Q: The target is pyrroline-5-carboxylate reductase from Rhodobacterales, possibly a single domain of it: MTLVADDLAQQALEIWEVTRDDDIFDQVTKIIGTSSQTLEEAFKTAVRVRRAEKRAREMLAEEKAKLGKG

The starting minibinder is: SGPREIAEEIIRRLEGIIRFLKKIAAELAQGGDDSAAGRLIRKLALRSVKKALKKLVKLYKKAAKEGGVPKKFLRKIKRLIKQAKRALKKVQ

Predicted starting complex, target first:
């Protein structure tokens, strides 16, 4: 369950990186939610975690760049 | 952000779209994911990319009209739009 949800989250995020449109997450959630509430929740969690990680990495990279310019 | 930075962003996004569509084309040439789920995810991806491309075309036209973008960037964006449209057609 977790591996499948994480794989779907990776694919959804790859699409989002290209389009910058959050609609892909809603569409995948809707589709899998008609069949499996457990998979739906795992997908939502995987997306949240990966987006948080990406934002944290971006913030750290920005801080490192500021220190290098100092 | 200045007009040049906007043009550079358009270029980056178009290049990303082209790479993504070429990846899909390569996967399809190798048989692709022919499951119902795989076909559905691909359909959603292509719909989303088409929408993003339309928005980028509108942004390019606005930037070209307002001025301040070097001609070389405008020519590159025009070429990348053509490439992206061709790549999208190939996988639809």

A: All the structures and binding effects discussed here are inferred by computation, not observed in experiments.

Q: The first trial mutates the binder's second helix, with phenylalanine in place of Leu44 and asparagine in place of Arg47. What happens?

A: The pair is computed to be unfavorable, so the starting design remains the baseline. Leu44 lies against the target's Gln27 and Ile31, and Arg47 hydrogen-bonds to that glutamine. The variant has no reliable pose, so its contacts are unknown.

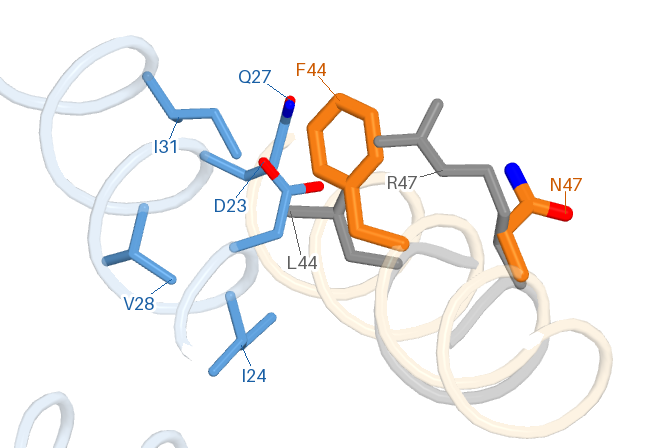
Phe44 and Asn47 near the target's Gln27 and Ile31, with old side chains gray, new ones orange and target residues blue. Only one of the repeated predictions is pictured each time, with dashes for its possible hydrogen bonds; the text follows the consensus of the predictions, so the two can differ.

Q: What about methionine in place of Leu40, on the same helix, and alanine in place of Arg47?

A: The modelled interface improves greatly, and this becomes the baseline. Met40 keeps leucine's contact with the target's Ile31, Ala47 gives up the hydrogen bond, and the binder's Ile41 gains the target's Ile15. Flexible methionine may let the hydrophobic surfaces settle together, though neither mutation is tested alone.

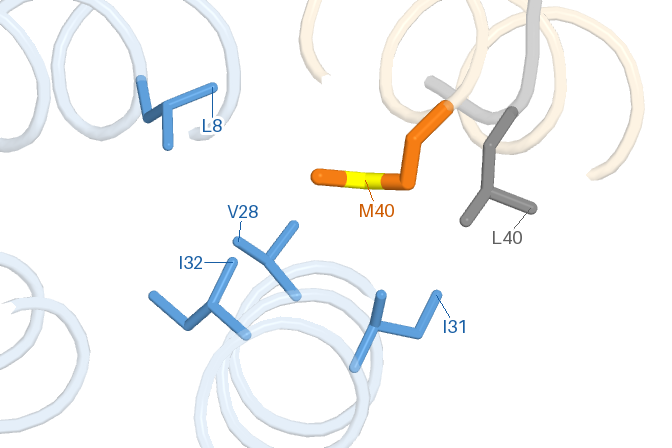
Methionine in place of Leu40, near the target's Val28, Ile31 and Ile32.

Q: Next, isoleucine in place of Arg13 on the first helix, with glycine in place of Ala37 and arginine in place of Lys55 on the second?

A: These are predicted to weaken binding sharply. No dependable pose emerges. Isoleucine cannot make Arg13's side-chain hydrogen bond to the backbone of the target's Thr19, and glycine may loosen the helix. Lys55 only grazes the target's Asp21 in the baseline.

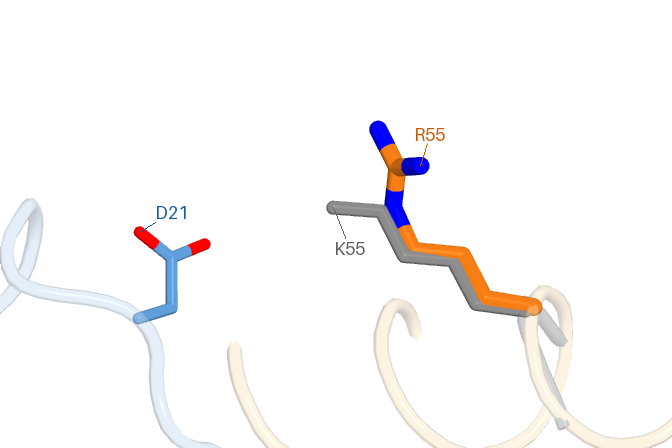
Arginine in place of Lys55 near the target's Asp21, with the variant overlaid on the baseline pose.

Q: And glutamine in place of Arg13, tyrosine in place of Met40 and tryptophan in place of Leu44?

A: The modelled interaction gets much weaker. The binder docks differently: Gln13 bonds to the backbone of the target's Leu3, Tyr40 loses the target's Ile31, and Trp44 trades the target's Gln27 and Ile31 for Leu8 and Ile15. The large rings may not fit the original arrangement.

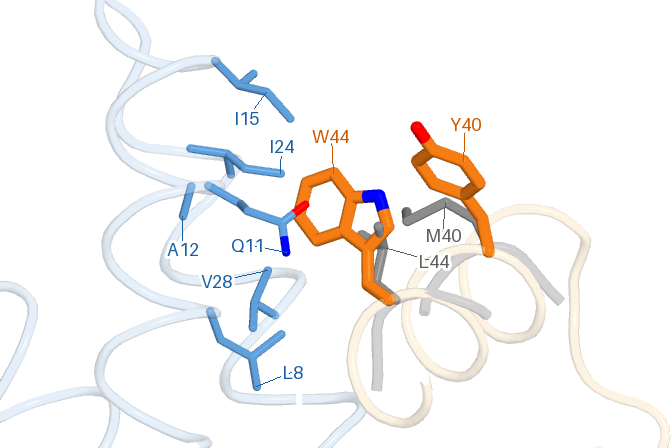
Trp44 and Tyr40 with the target's Leu8, Ile15, Ile24 and Val28, the old binder overlaid on the new pose.

Q: How does leucine in place of Ala37 fare with serine in place of Leu44?

A: The modelled interface deteriorates badly. Leu44 covers the target's Ile24, Gln27, Val28 and Ile31, a mostly hydrophobic patch that small, polar serine hardly reaches. Leu37 adds only glancing contacts, and the binder's Ile41 slips from the target's Gln11 and Ile15 to Val28.

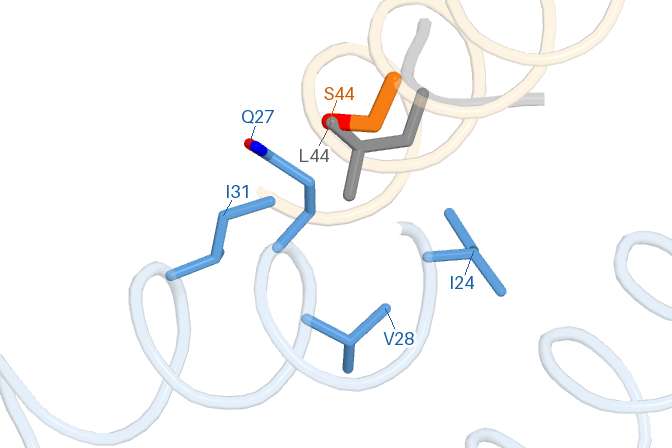
Serine in place of Leu44, beside the target's Ile24, Gln27, Val28 and Ile31.

Q: Suppose we put lysine in place of Arg13, serine in place of Met40 and glutamine in place of Ile41.

A: That is predicted to be very harmful. The pose becomes uncertain. Met40 and Ile41 cover the target's Ile31 and Ile15 respectively, so making both polar probably costs hydrophobic packing.

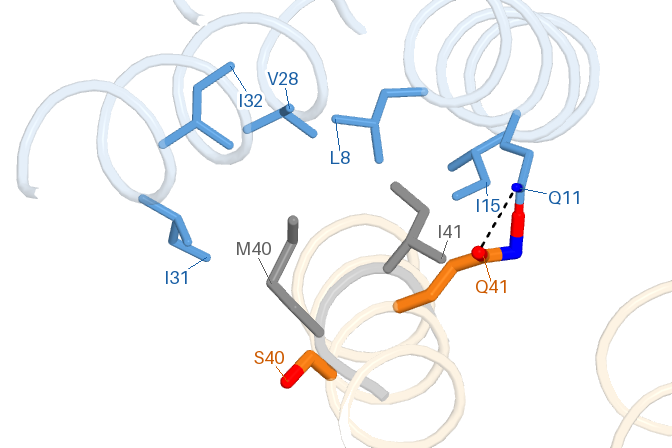
Gln41 and Ser40 near the target's Gln11, Ile15 and Ile31.

Q: What of tyrosine in place of Phe20 on the first helix, isoleucine in place of Met40 and valine in place of Ala52 on the second?

A: The combination is computed to be strongly unfavorable. Yet each keeps its target partners: Glu14 and Val18 for Tyr20, Ile31 for Ile40, and Thr19 for Val52. The binder's Ile41 moves from the target's Ile15 to Leu8, but the contacts hardly explain so large a loss.

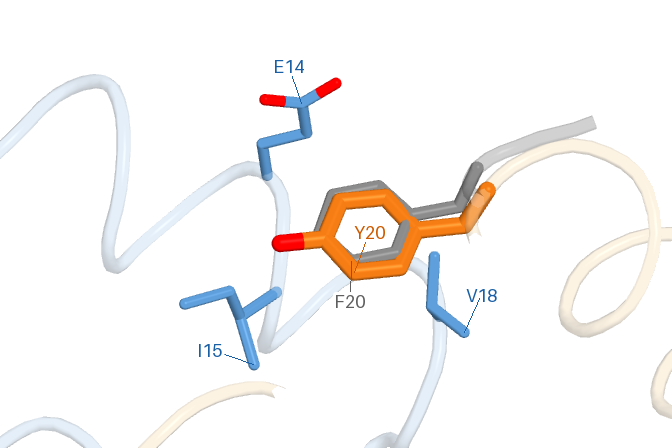
Tyrosine in place of Phe20, beside the target's Glu14, Ile15 and Val18.

Q: Now lysine in place of Arg13, leucine in place of Ala37 and tyrosine in place of Ala45, on the second helix?

A: These are predicted to strengthen binding, and all three enter the baseline. The pose shifts. Whereas Ala45 touches only the target's Ile15, Tyr45 also reaches Gln11, Ala12, Ile24 and Val28 and hydrogen-bonds to the backbone of Leu8. Its ring appears to fill a hydrophobic pocket while its hydroxyl finds a partner. Leu37 gains the target's Leu3, Ile31 and Ile32, and Lys13 bonds to the backbone of the target's Val18, so the credit may be shared.

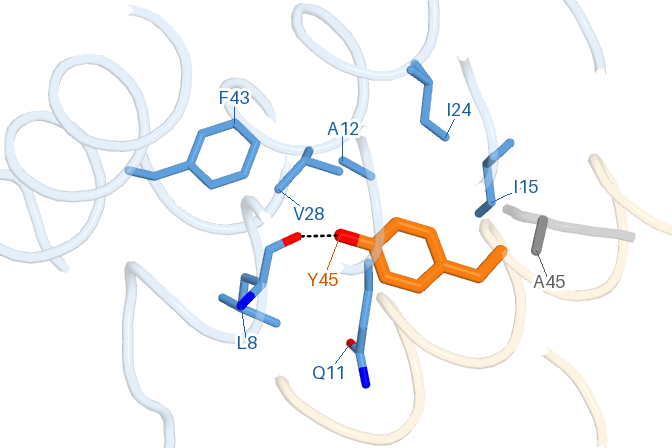
Tyrosine in place of Ala45, among the target's Leu8, Gln11, Ala12, Ile15, Ile24 and Val28.

Q: Then alanine in place of Gly16, serine in place of Gly38 and arginine in place of Ala47?

A: They are predicted to be harmless but bring no clear gain, so the baseline stays. Ala16 brushes the target's Val18, Ser38 skims the target's Leu3 as glycine does, and Arg47 finds no lasting partner. All three seem peripheral in this pose.

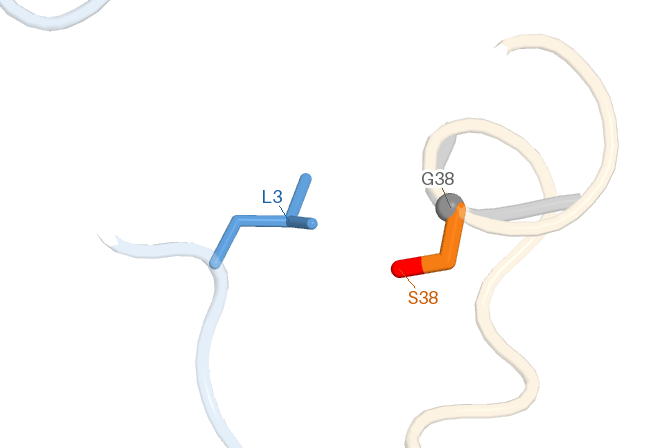
Serine in place of Gly38, near the target's Leu3.

Q: What follows from tyrosine in place of both Phe20 and Lys23, with alanine in place of Leu37?

A: The modelled interaction becomes far weaker. There is no trustworthy pose. Lys23's salt bridge to the target's Glu14 is no longer possible, and an added hydroxyl may fit poorly where Phe20 meets the target's Gln11, Glu14 and Ile15. The alanine's share is unclear.

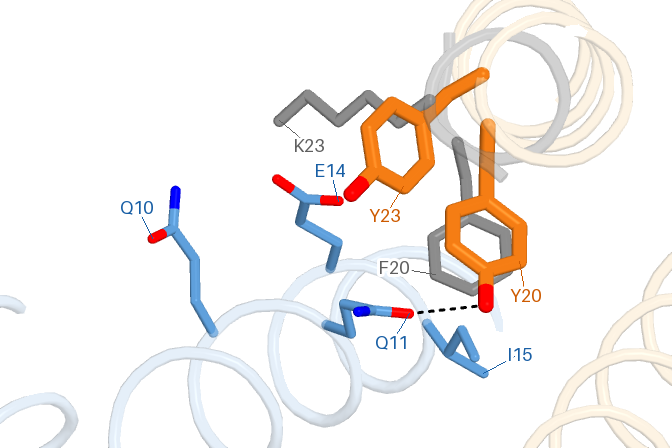
Tyr20 and Tyr23 near the target's Gln11, Glu14 and Ile15.

Q: And phenylalanine in place of Leu37, lysine in place of Ile41 and arginine in place of Ser48?

A: This set is predicted to weaken binding severely. It yields no convincing pose. Ile41 rests on the target's Leu8 and Ile32, and Ser48 lies near the target's Ile15 and Ile24, so both new charges probably face hydrophobic surface.

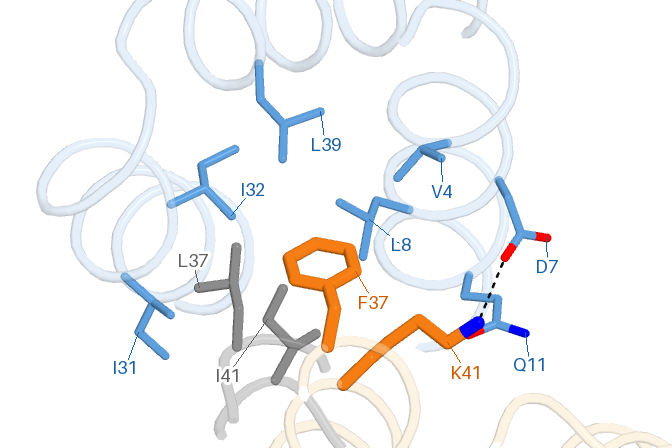
Phe37 and Lys41 near the target's Leu8, Ile31 and Ile32.

Q: How about glutamine in place of Asp33, in the binder's loop, histidine in place of Leu44 and leucine in place of Ala52?

A: The modelled interface deteriorates sharply. The binder's placement is unresolved. Asp33's hydrogen bond to the target's Thr2 is at risk, polar histidine may suit Leu44's patch poorly, and Leu52 could crowd the target's Val18 and Thr19.

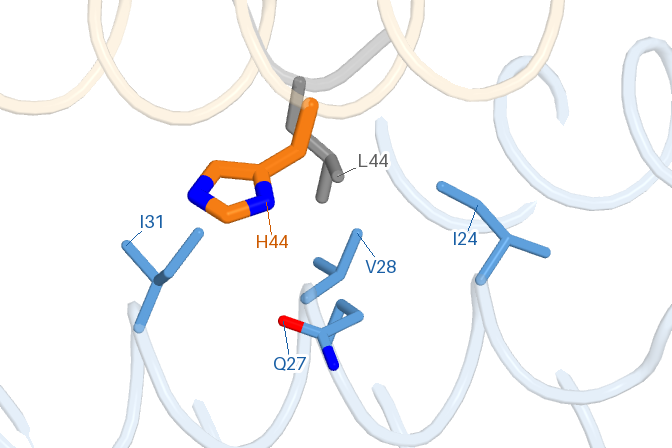
Histidine in place of Leu44, near the target's Ile24, Gln27, Val28 and Ile31.

Q: Consider leucine in place of Phe20, alanine in place of Leu37 and serine in place of Gly38.

A: Together they are computed to be favorable, and they form the new baseline. Leu20 keeps the target's Gln11 and Ile15 but leaves Glu14, which now pairs with the binder's Arg19, while the binder's Lys23 switches to the target's Asp7. Ala37 gives up most of leucine's packing, and Ser38 hydrogen-bonds to the backbone of the target's Met1. These polar links may outweigh what is lost, including Lys13's backbone bond. Ala37 and Ser38 each appear earlier without a gain, so context seems to matter.

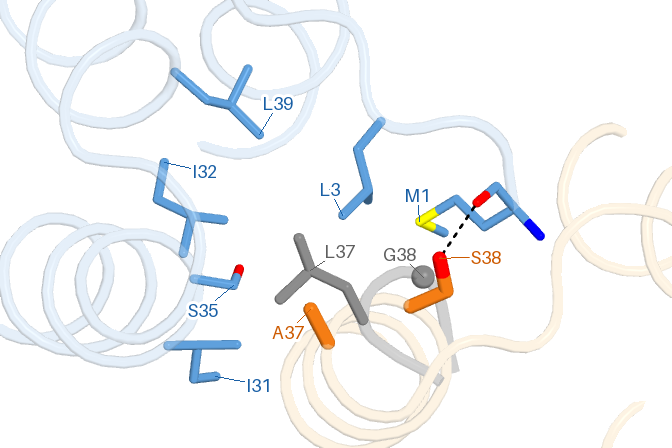
Ala37 and Ser38 near the target's Met1, Leu3, Ile31 and Ser35.

Q: What about lysine in place of Gly16, valine in place of Arg19 and leucine in place of Ser38?

A: The modelled interaction gets weaker. Lys16 gains a salt bridge to the target's Glu17, but Val19 loses the one to the target's Glu14, and Leu38 swaps the bond to the target's Met1 for contact with Leu8. The new contacts apparently fail to repay the old.

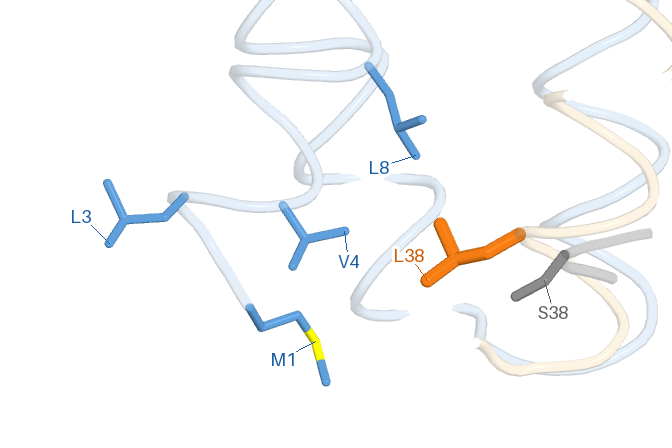
Leucine in place of Ser38, near the target's Met1, Leu3 and Leu8.

Q: Next, aspartate in place of Ala29, methionine in place of Leu44 and alanine in place of Tyr45?

A: These are predicted to be highly harmful. No firm pose is found. Ala29 has no stable target contact and methionine stays hydrophobic, so the likeliest cause is emptying Tyr45's pocket and losing its bond to the target's Leu8.

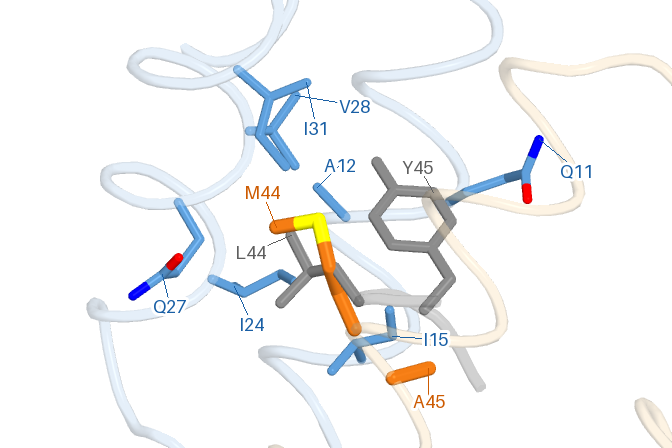
Ala45 and Met44 near the target's Ile15, Ile24, Val28 and Ile31.

Q: And proline in place of Lys23, asparagine in place of Ala37 and lysine in place of Leu44?

A: The result is computed to be very unfavorable. The docking is uncertain. Proline removes the salt bridge to the target's Asp7 and may kink the first helix, while Lys44 brings a charge to the site facing the target's Val28 and Ile31.

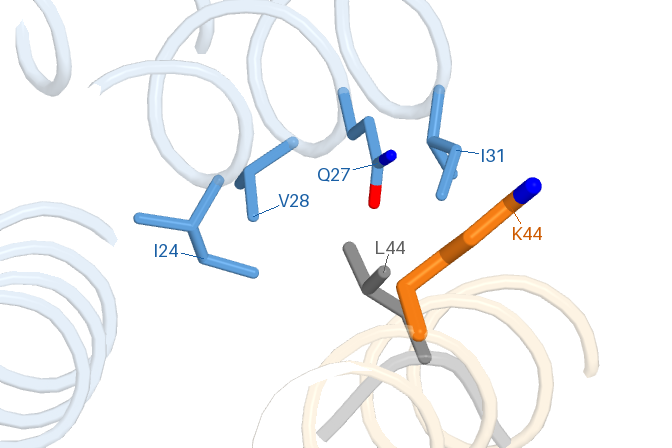
Lysine in place of Leu44, near the target's Gln27, Val28 and Ile31.

Q: What if leucine goes in place of Met40 and alanine in place of Tyr45?

A: The modelled interface deteriorates greatly. Again no pose is reliable. Leucine touches the target's Ile31 in the starting design, just as methionine does, so suspicion falls mainly on the missing tyrosine.

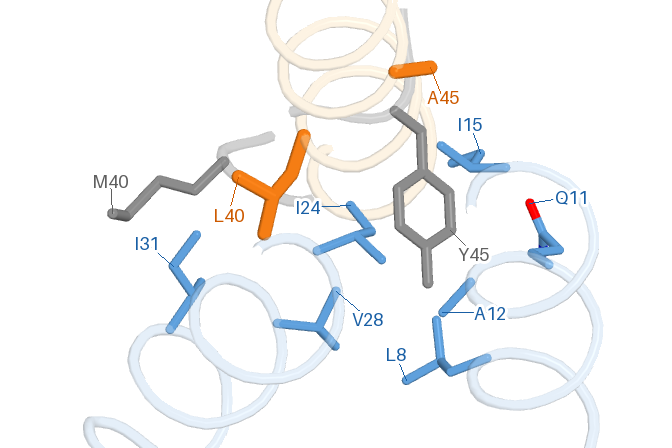
Ala45 and Leu40 near the target's Leu8, Ile15, Val28 and Ile31.

Q: How do glutamate in place of Lys23, threonine in place of Ile24 and tyrosine in place of Ser48 fare?

A: They are predicted to weaken binding substantially. The complex has no well-defined arrangement. Glu23 would repel the target's Asp7, and tyrosine may be too bulky where Ser48 meets the target's Ile15. The binder's Ile24 only grazes the target's Met1.

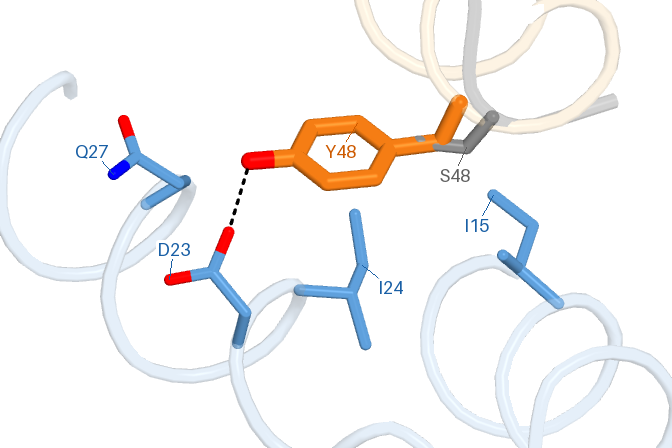
Tyrosine in place of Ser48, near the target's Ile15, Ile24 and Gln27.

Q: And isoleucine in place of Lys13 with alanine in place of Tyr45?

A: The modelled interaction gets much weaker. The pose is again doubtful. Lys13's contacts with the target's Glu17 and Val18 may matter, but this repeats the steep loss that accompanies Ala45 with different companions, pointing to the tyrosine without isolating it.

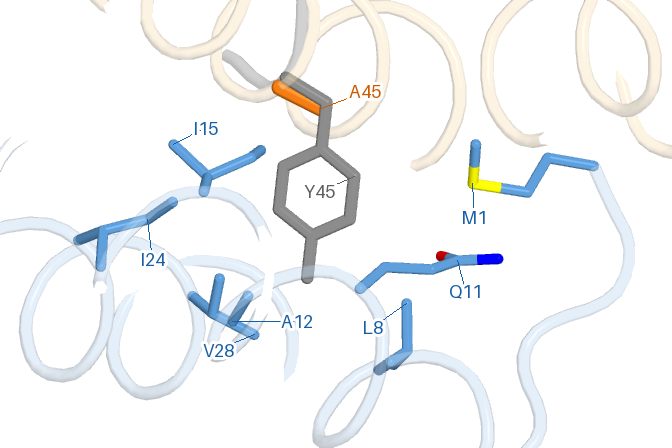
Alanine in place of Tyr45 near the target's Leu8, Ile15 and Val28, with the variant overlaid on the baseline pose.

Q: Which design is best overall?

A: The baseline carrying Lys13, Leu20, Ser38, Met40, Tyr45 and Ala47. It is predicted to bind far more strongly than the start, with a confidently modelled interface. Its sequence is: SGPREIAEEIIRKLEGIIRLLKKIAAELAQGGDDSAASRMIRKLYLASVKKALKKLVKLYKKAAKEGGVPKKFLRKIKRLIKQAKRALKKVQ

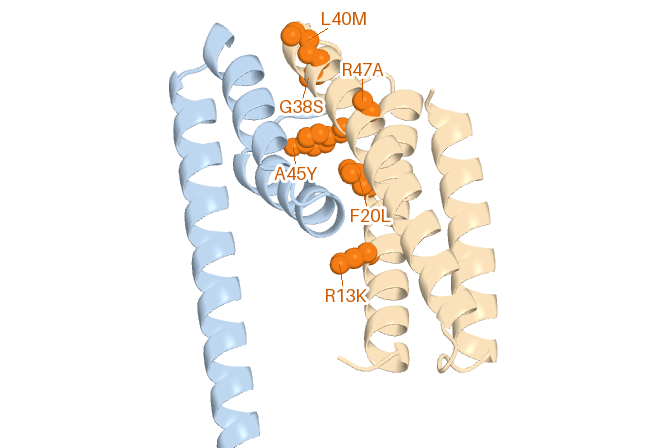
The final complex, with the target pale blue, the binder pale orange and side chains that differ from the start as orange spheres.

Q: What does this target want from a binder?

A: The predictions favor a hydrophobic center on the binder's second helix. Tyr45 fills the space among the target's Leu8, Ala12, Ile15, Ile24 and Val28 and adds a backbone hydrogen bond. Beside it, the binder's Met40, Ile41 and Leu44 supply medium-sized nonpolar side chains around the target's Ile31, while Leu20 on the first helix meets the target's Ile15.

At the rim, they favor positive charges at binder positions 19 and 23, facing the target's Glu14 and Asp7, and a small hydrogen-bonding residue at 38 for the target's Met1.

They disfavor designs that shrink Tyr45, put polar or charged residues at 40, 41 or 44, place aromatic rings at 40 or 44, add bulk at 48 or 52, or remove the rim's positive charges. Because every trial combines mutations, these preferences for single positions remain inferences.